Mutating a minibinder against an Acetivibrio clariflavus protein

The target is the Immunity protein 30 domain-containing protein of Acetivibrio clariflavus, or possibly one domain of it.

Target sequence: MDVNTYIKDLQKNKLLRTQEECEAFDNALEKLLNYQSKEILEDLFLVFDDSAKEEEVMFGLIHFLEDYEMNTYLNGLAKSLPKMLQNAKEWVLILNKRILNSEQYRNAYAEIIKVMEEQYKKLIINLMNEIKLDNPKKFESLVNDFISKIG

Starting binder: MPFVPRSDRKKYENLLKMARDLYEENYGPLSEEDLEIMKPVAAKLFLENLETMKQMPDDGGYGGNPLLKFLVGKVVRQVVAEARKAIEKAKAQ

Backbone model:
Amino acid sequence: MDVNTYIKDLQKNKLLRTQEECEAFDNALEKLLNYQSKEILEDLFLVFDDSAKEEEVMFGLIHFLEDYEMNTYLNGLAKSLPKMLQNAKEWVLILNKRILNSEQYRNAYAEIIKVMEEQYKKLIINLMNEIKLDNPKKFESLVNDFISKIG
Amino acid sequence: MPFVPRSDRKKYENLLKMARDLYEENYGPLSEEDLEIMKPVAAKLFLENLETMKQMPDDGGYGGNPLLKFLVGKVVRQVVAEARKAIEKAKAQ
Repeated sequence: MDVNTYIKDLQKNKLLRTQEECEAFDNALEKLLNYQSKEILEDLFLVFDDSAKEEEVMFGLIHFLEDYEMNTYLNGLAKSLPKMLQNAKEWVLILNKRILNSEQYRNAYAEIIKVMEEQYKKLIINLMNEIKLDNPKKFESLVNDFISKIG
Repeated sequence: MPFVPRSDRKKYENLLKMARDLYEENYGPLSEEDLEIMKPVAAKLFLENLETMKQMPDDGGYGGNPLLKFLVGKVVRQVVAEARKAIEKAKAQ
């Protein structure tokens, strides 16, 4: 078994419709603990799907990704955003809210986005404004701070 | 309420705290009524995964044991999922 087999197992089972799919998904993540590398990061981000039926099991992927080194994780997320938004917008919003809630991650993310191409800045500003408008009591100041830093 | 032996009580309480924290992160504050629904779910899953649960360090550190961290995390997520469904069922009645 190699890394690509485990990634394909995640993709095959990502809708989490049955206990069998959930168990296969978690087993693939467990096996991937031995192969955490920068090269598979986009493939992992593209496993998220808004049609997934068991949110808590999909959170296992979030925890797996957040165990990566901070800048590796944040760069991978930022680069994957255009493709993730096709089928996983709700998960993208969750990931960005989690980043906003951590001062360290929020600041590192802003530094990464600040130097990216305008298409990425535009996508992220739109996402952050969505987060702010949906829950301004919790996120307005965090989003405003983030946007001010990406200049 | 499934029985958790006294020698395992601290580790059960740690599991429950982690599950409560994860639930609240995703779904908002957990009422005392809903916490009472979560407690037996956590106890059931603690006992079903006893070998993993007994390995949990009391201080919350995993000592660079990523497999143990992953396995404990999986149990926490299972508690949250089952508790959410039980809470939703209780509110629908």

All structures and binding effects here come from computation rather than measurement.

Round 1. The reference, meaning the best design so far, is initially the starting binder. Its R77, in helix 3, touches target E56, F59, G60 and H63 and hydrogen-bonds to H63. If it acquires R77L, which direction would binding move?

Result: Downward, by prediction. Leucine still meets target E56, F59 and H63, but loses G60 and the hydrogen bond. A shorter, nonpolar side chain probably cannot replace arginine's reach and polar tip. The reference stays.

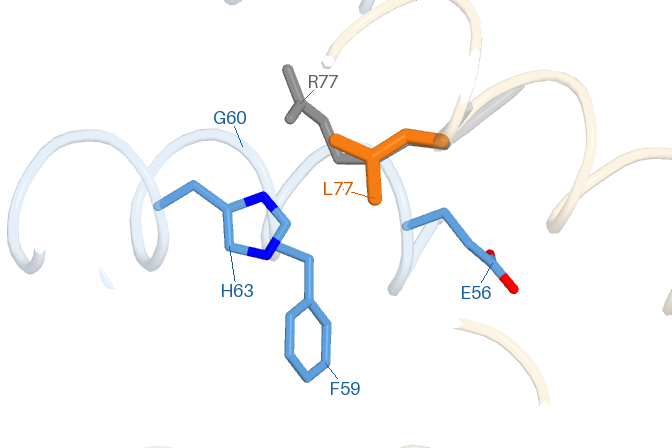
R77L near target E56, F59, G60 and H63, with the old side chain gray, the new one orange and target residues blue. The close-ups each come from a single predicted structure, whose polar contacts are dashed; the description keeps to bonds found in a majority of the models.

Round 2. Binder L22, in helix 1, rests against target F59 and H63. Would you expect L22F to destabilise the complex?

Result: No, the complex is predicted to be stabilised. Phenylalanine keeps both neighbours and also reaches target E56, so the larger ring probably covers this patch more fully. L22F joins the reference.

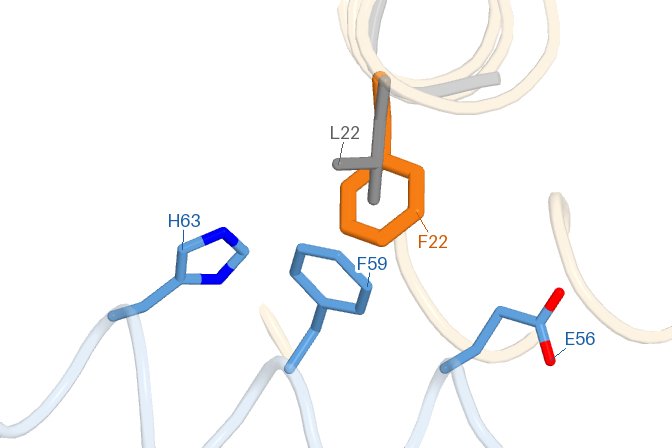
L22F with target E56, F59 and H63.

Round 3. Binder R77 now lies against target E56, F59 and G60, still hydrogen-bonded to H63. Does R77K damage the interface?

Result: Yes, predicted binding suffers greatly. Yet lysine keeps the charge, the neighbours and the hydrogen bond, while binder Y27 gains a hydrogen bond and R84 a salt bridge, both with target E55. The contacts do not explain the loss. Arginine stays.

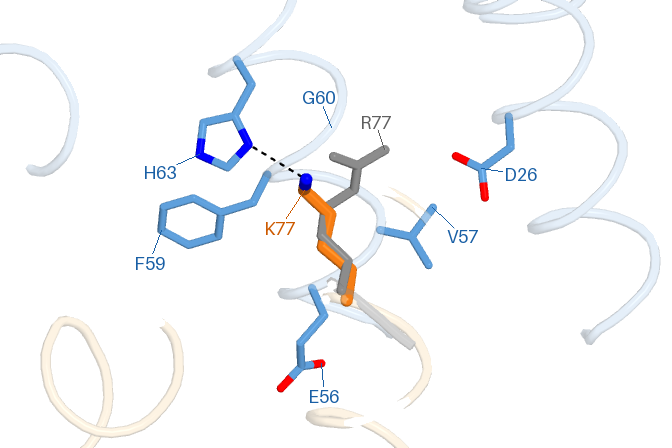
R77K among target D26, E56, V57, F59, G60 and H63.

Round 4. Binder P66, in helix 3, only grazes target L33. If the reference acquires P66I, which way would binding move?

Result: Probably nowhere; the prediction stays about flat. Isoleucine makes fuller contact with target L33, but this nonpolar pairing seems to add little. Proline is kept.

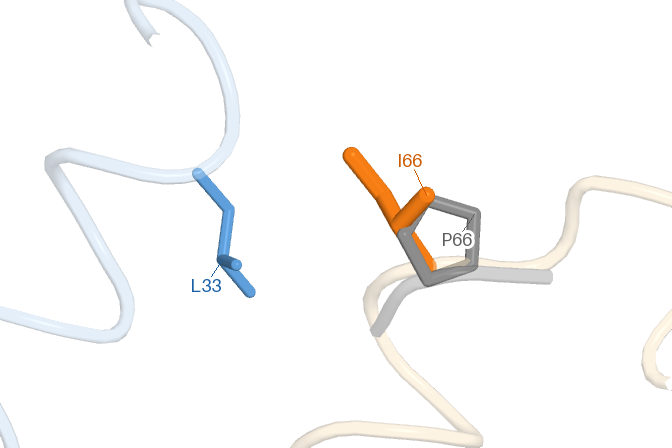
P66I beside target L33.

Round 5. Binder N26, in helix 1, touches target F59. Would you expect N26Y to destabilise the complex?

Result: No, modelled stability rises. Tyrosine lies against target E55, F59 and I94 and hydrogen-bonds to E55. Binder R84 also gains a salt bridge with target E54, while F22 loses contact with target H63. A ring with a polar tip plausibly suits this mixed hydrophobic and acidic surface. N26Y is carried forward.

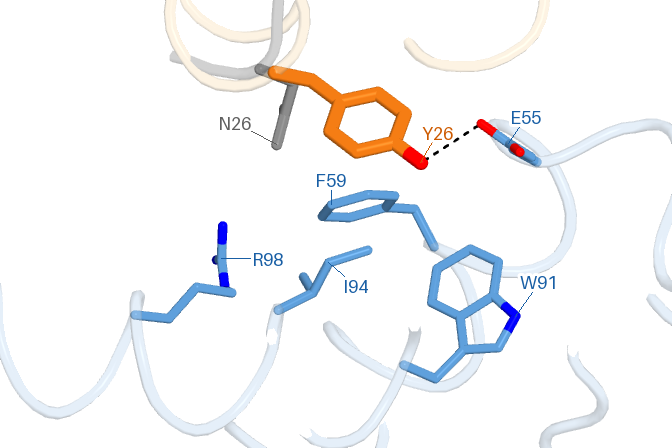
N26Y with target E55, F59, W91, I94 and R98.

Round 6. Binder F70, in helix 3, sits against target L29, E30 and L33. Can you tell whether F70Y harms the interface?

Result: Yes, computed binding suffers. Tyrosine keeps those contacts and adds hydrogen bonding to target D26, including its backbone. The new bonding may not repay the cost of removing water from the hydroxyl and its partner. The reference keeps F70.

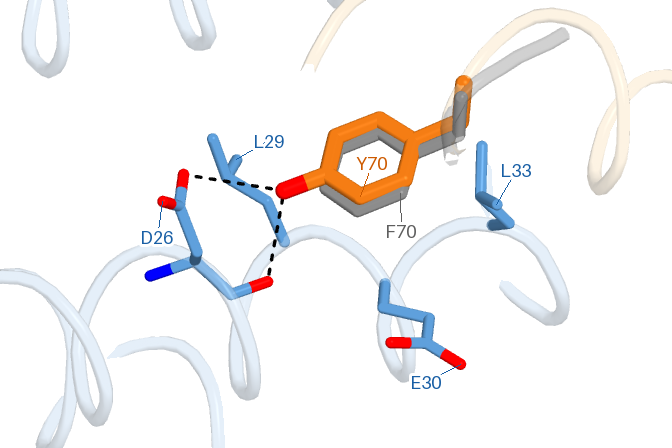
F70Y with target D26, L29, E30 and L33.

Round 7. Binder L67, in helix 3, leans on target E30. Supposing the reference takes L67H, where would binding go?

Result: Predicted binding stays roughly level. Histidine keeps the contact and adds a hydrogen bond to target E30, which perhaps only replaces bonds that water would supply. L67 remains.

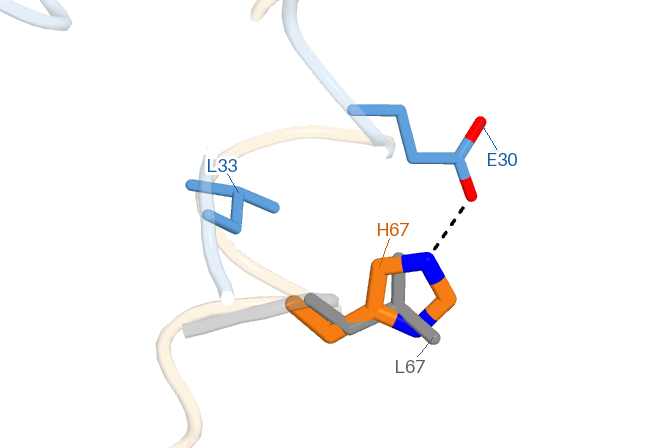
L67H near target E30 and L33.

Round 8. Binder A81, in helix 3, touches target E56. Should A81M be expected to make the complex less stable?

Result: No, the model indicates a more stable complex. Methionine spans target E54 as well as E56. Although both are acidic, their side chains have nonpolar stems, which a long, flexible residue can probably cover better than alanine. A81M enters the reference.

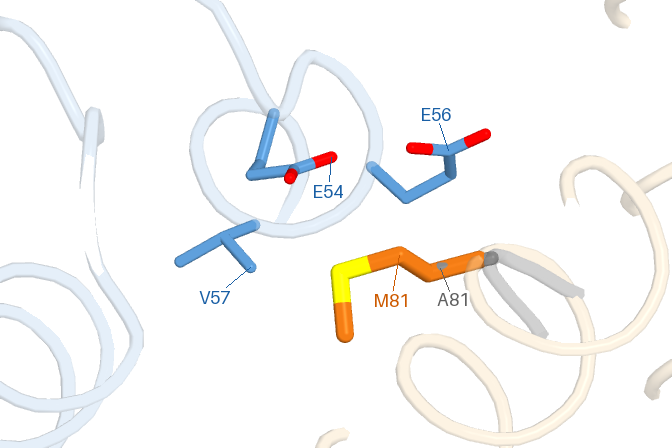
A81M with target E54, E56 and V57.

Round 9. Binder R77 contacts target E56, F59, G60 and H63, with its hydrogen bond to H63. Would R77S damage the interface?

Result: Yes, predicted binding falls sharply. Serine touches only target E56, hydrogen-bonding to its backbone. It appears far too short to cover F59, G60 and H63, and the mutation is dropped.

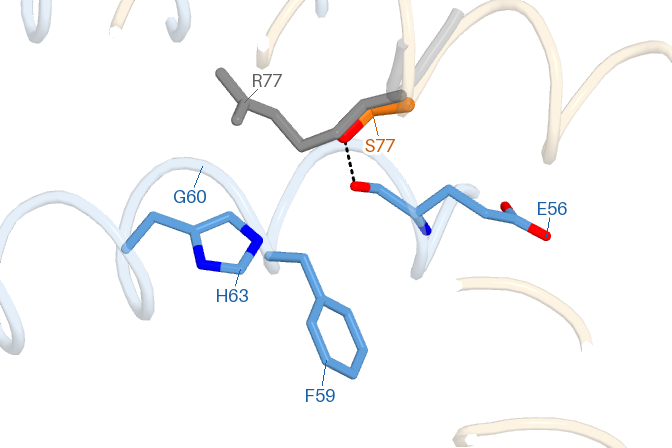
R77S with target E56, F59, G60 and H63.

Round 10. The reference has gained Y26 and M81 since round 3, and its R77 still meets target E56, F59, G60 and H63. Which direction would R77K move binding in this setting?

Result: Downward in the prediction, though less steeply than before. Lysine again retains every contact, including the hydrogen bond to target H63, so these offer no explanation. Arginine's broad, flat tip may fit in a way that lysine's small amine cannot. R77 is retained.

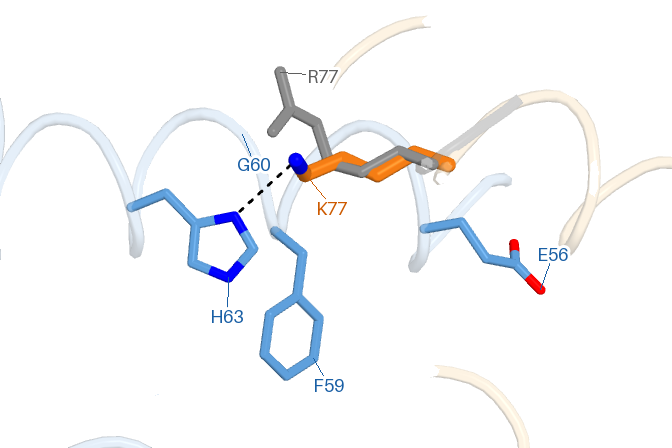
R77K with target E56, F59, G60 and H63.

Round 11. The ring of binder F70 covers target L29, E30 and L33. Would you expect F70A to destabilise the complex?

Result: Yes, the complex is predicted to be destabilised. Alanine reaches only target L33, probably leaving a gap over L29 and E30. Together with round 6, this suggests a need for bulk without a polar tip. The reference is unchanged.

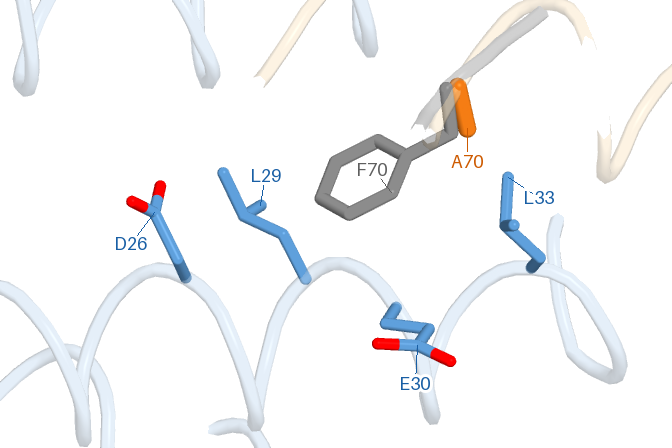
F70A with target D26, L29, E30 and L33.

Round 12. Binder Y26 contacts target E55, F59 and I94 and hydrogen-bonds to E55. Does reverting it with Y26N hurt the interface?

Result: Yes, modelled binding weakens. Asparagine touches just target F59, and the side effects of round 5 reverse: binder R84 loses its salt bridge to target E54, and F22 regains target H63. Tyrosine's wider reach evidently still helps with M81 present, and Y26 stays.

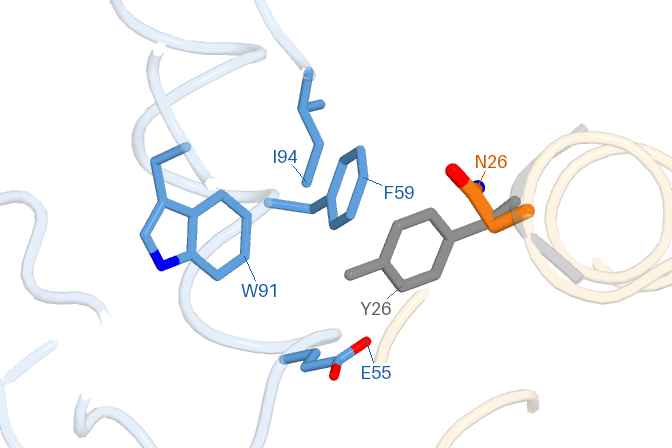
Y26N with target E55, F59, W91 and I94.

Round 13. Binder F22 lies against target E56 and F59. If the reference acquires F22V, which way would binding move?

Result: Computed binding moves downward. Valine has no lasting contact with the target. Binder Y26 also loses its contact and hydrogen bond with target E55, and R77 its hydrogen bond to target H63, suggesting that bulk at position 22 helps seat neighbouring side chains. F22 is kept.

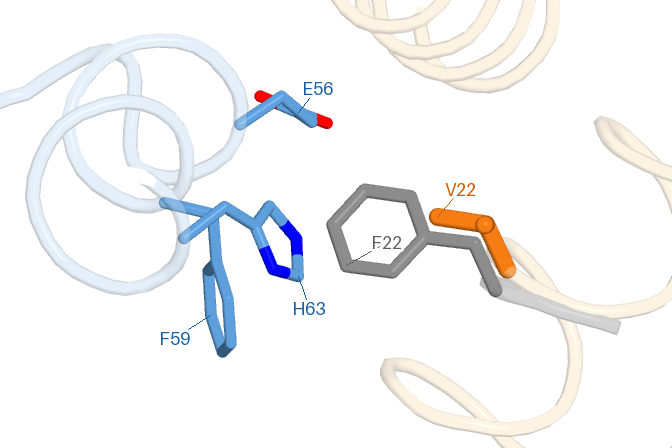
F22V near target E56, F59 and H63.

Round 14. With binder F22 still touching target E56 and F59, would you expect F22H to destabilise the complex?

Result: Yes, and the predicted loss is large. Histidine keeps both neighbours and hydrogen-bonds to target E56. However, binder Y26 leaves target E55 and hydrogen-bonds to target R98, which loses its salt bridge with binder E25. Binder R84 gains a salt bridge to target E55. A polar ring probably suits the surface of F59 poorly and unsettles nearby pairings. The mutation is discarded.

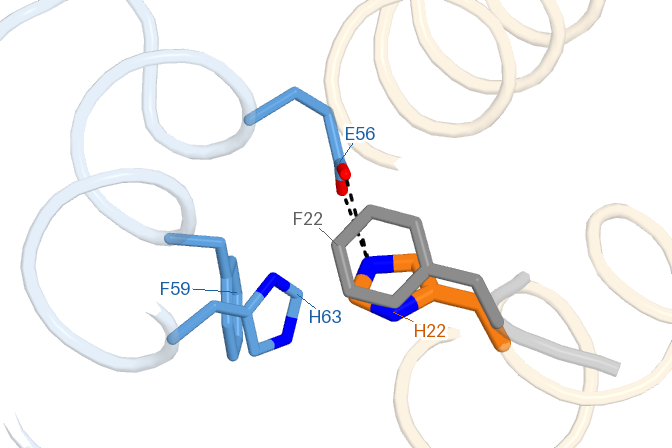
F22H near target E56, F59 and H63.

Round 15. Binder R84, in helix 3, forms salt bridges with target E54 and E56 and lies along E56. Can you tell whether R84M damages the interface?

Result: Yes, predicted binding suffers heavily. Methionine only brushes target E56 and forms no salt bridge, although binder F22 regains target H63. The lost positive charge beside these glutamates is the likely cause. R84 stays.

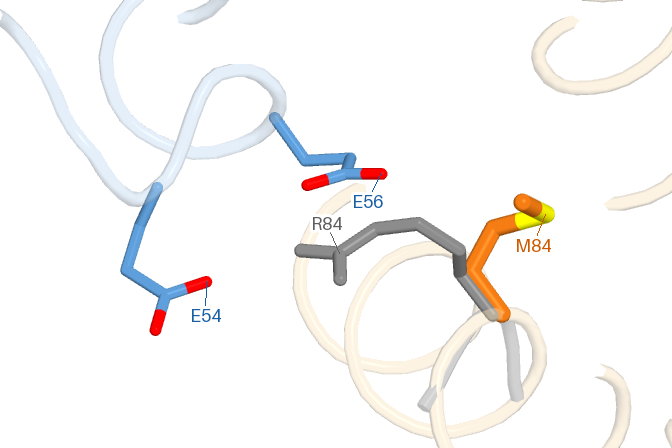
R84M with target E54 and E56.

Round 16. Binder Y27, in helix 1, touches and hydrogen-bonds to target E56. Were the reference to acquire Y27R, where would binding go?

Result: The prediction is about flat. Arginine hardly reaches target E56, while binder Y26 picks up E56 and loses target I94. The hydrogen bond from Y27 seems dispensable, and the added charge finds no salt bridge. Tyrosine is retained.

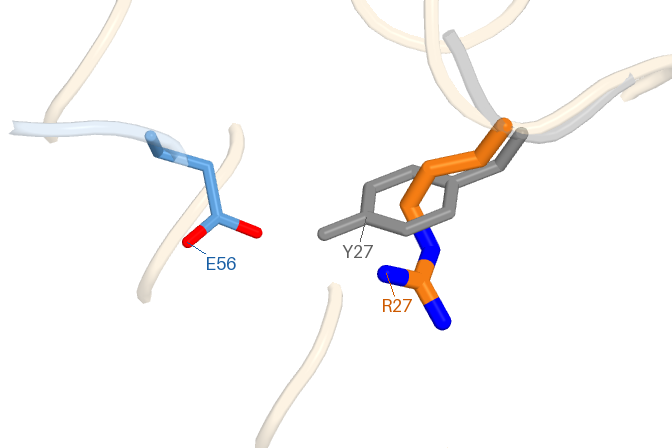
Y27R beside target E56.

The best design overall carries L22F/N26Y/A81M. It is predicted to bind far better than the starting binder, and its interface is modelled with confidence.

Final binder: MPFVPRSDRKKYENLLKMARDFYEEYYGPLSEEDLEIMKPVAAKLFLENLETMKQMPDDGGYGGNPLLKFLVGKVVRQVVMEARKAIEKAKAQ

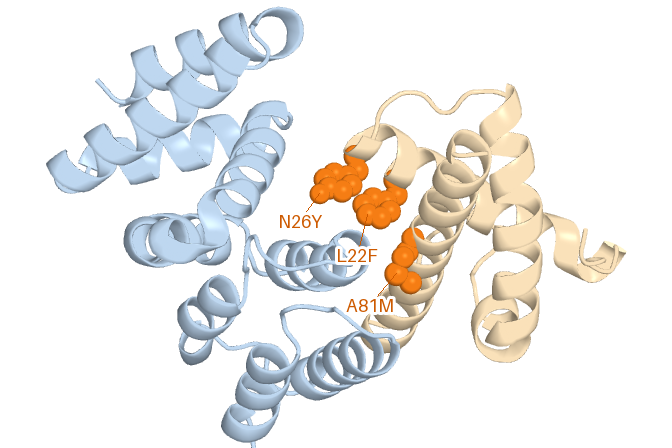
The final complex, with the target pale blue, the binder pale orange and the side chains that differ from the start as orange spheres.

The predictions favor covering the target's surface around F59 with a large nonpolar ring at binder position 22 and tyrosine at 26, which extends to target E55 and I94. They favor arginine at binder 77, spanning target E56 to H63. Beside target E54 and E56, the preferred pairing is methionine at binder 81 for coverage and arginine at 84 for charge. The target's L29 and L33 patch is best served, among the residues tried, by phenylalanine at binder 70.

Binder positions 27, 66 and 67 each tolerate the substitution tried, with no clear predicted gain. Salt bridges from binder E25, K69 and K85 to target R98, D67 and E54, respectively, are present in the final model, but those binder residues were never mutated.

The predictions argue against small side chains at binder 22, 26, 70 and 77, polar rings at 22 and 70, removing the charge at 84, and treating lysine as a stand-in for arginine at 77. An extra hydrogen bond is no assurance of better predicted binding on this target: the gains all come from larger side chains that cover more of its surface.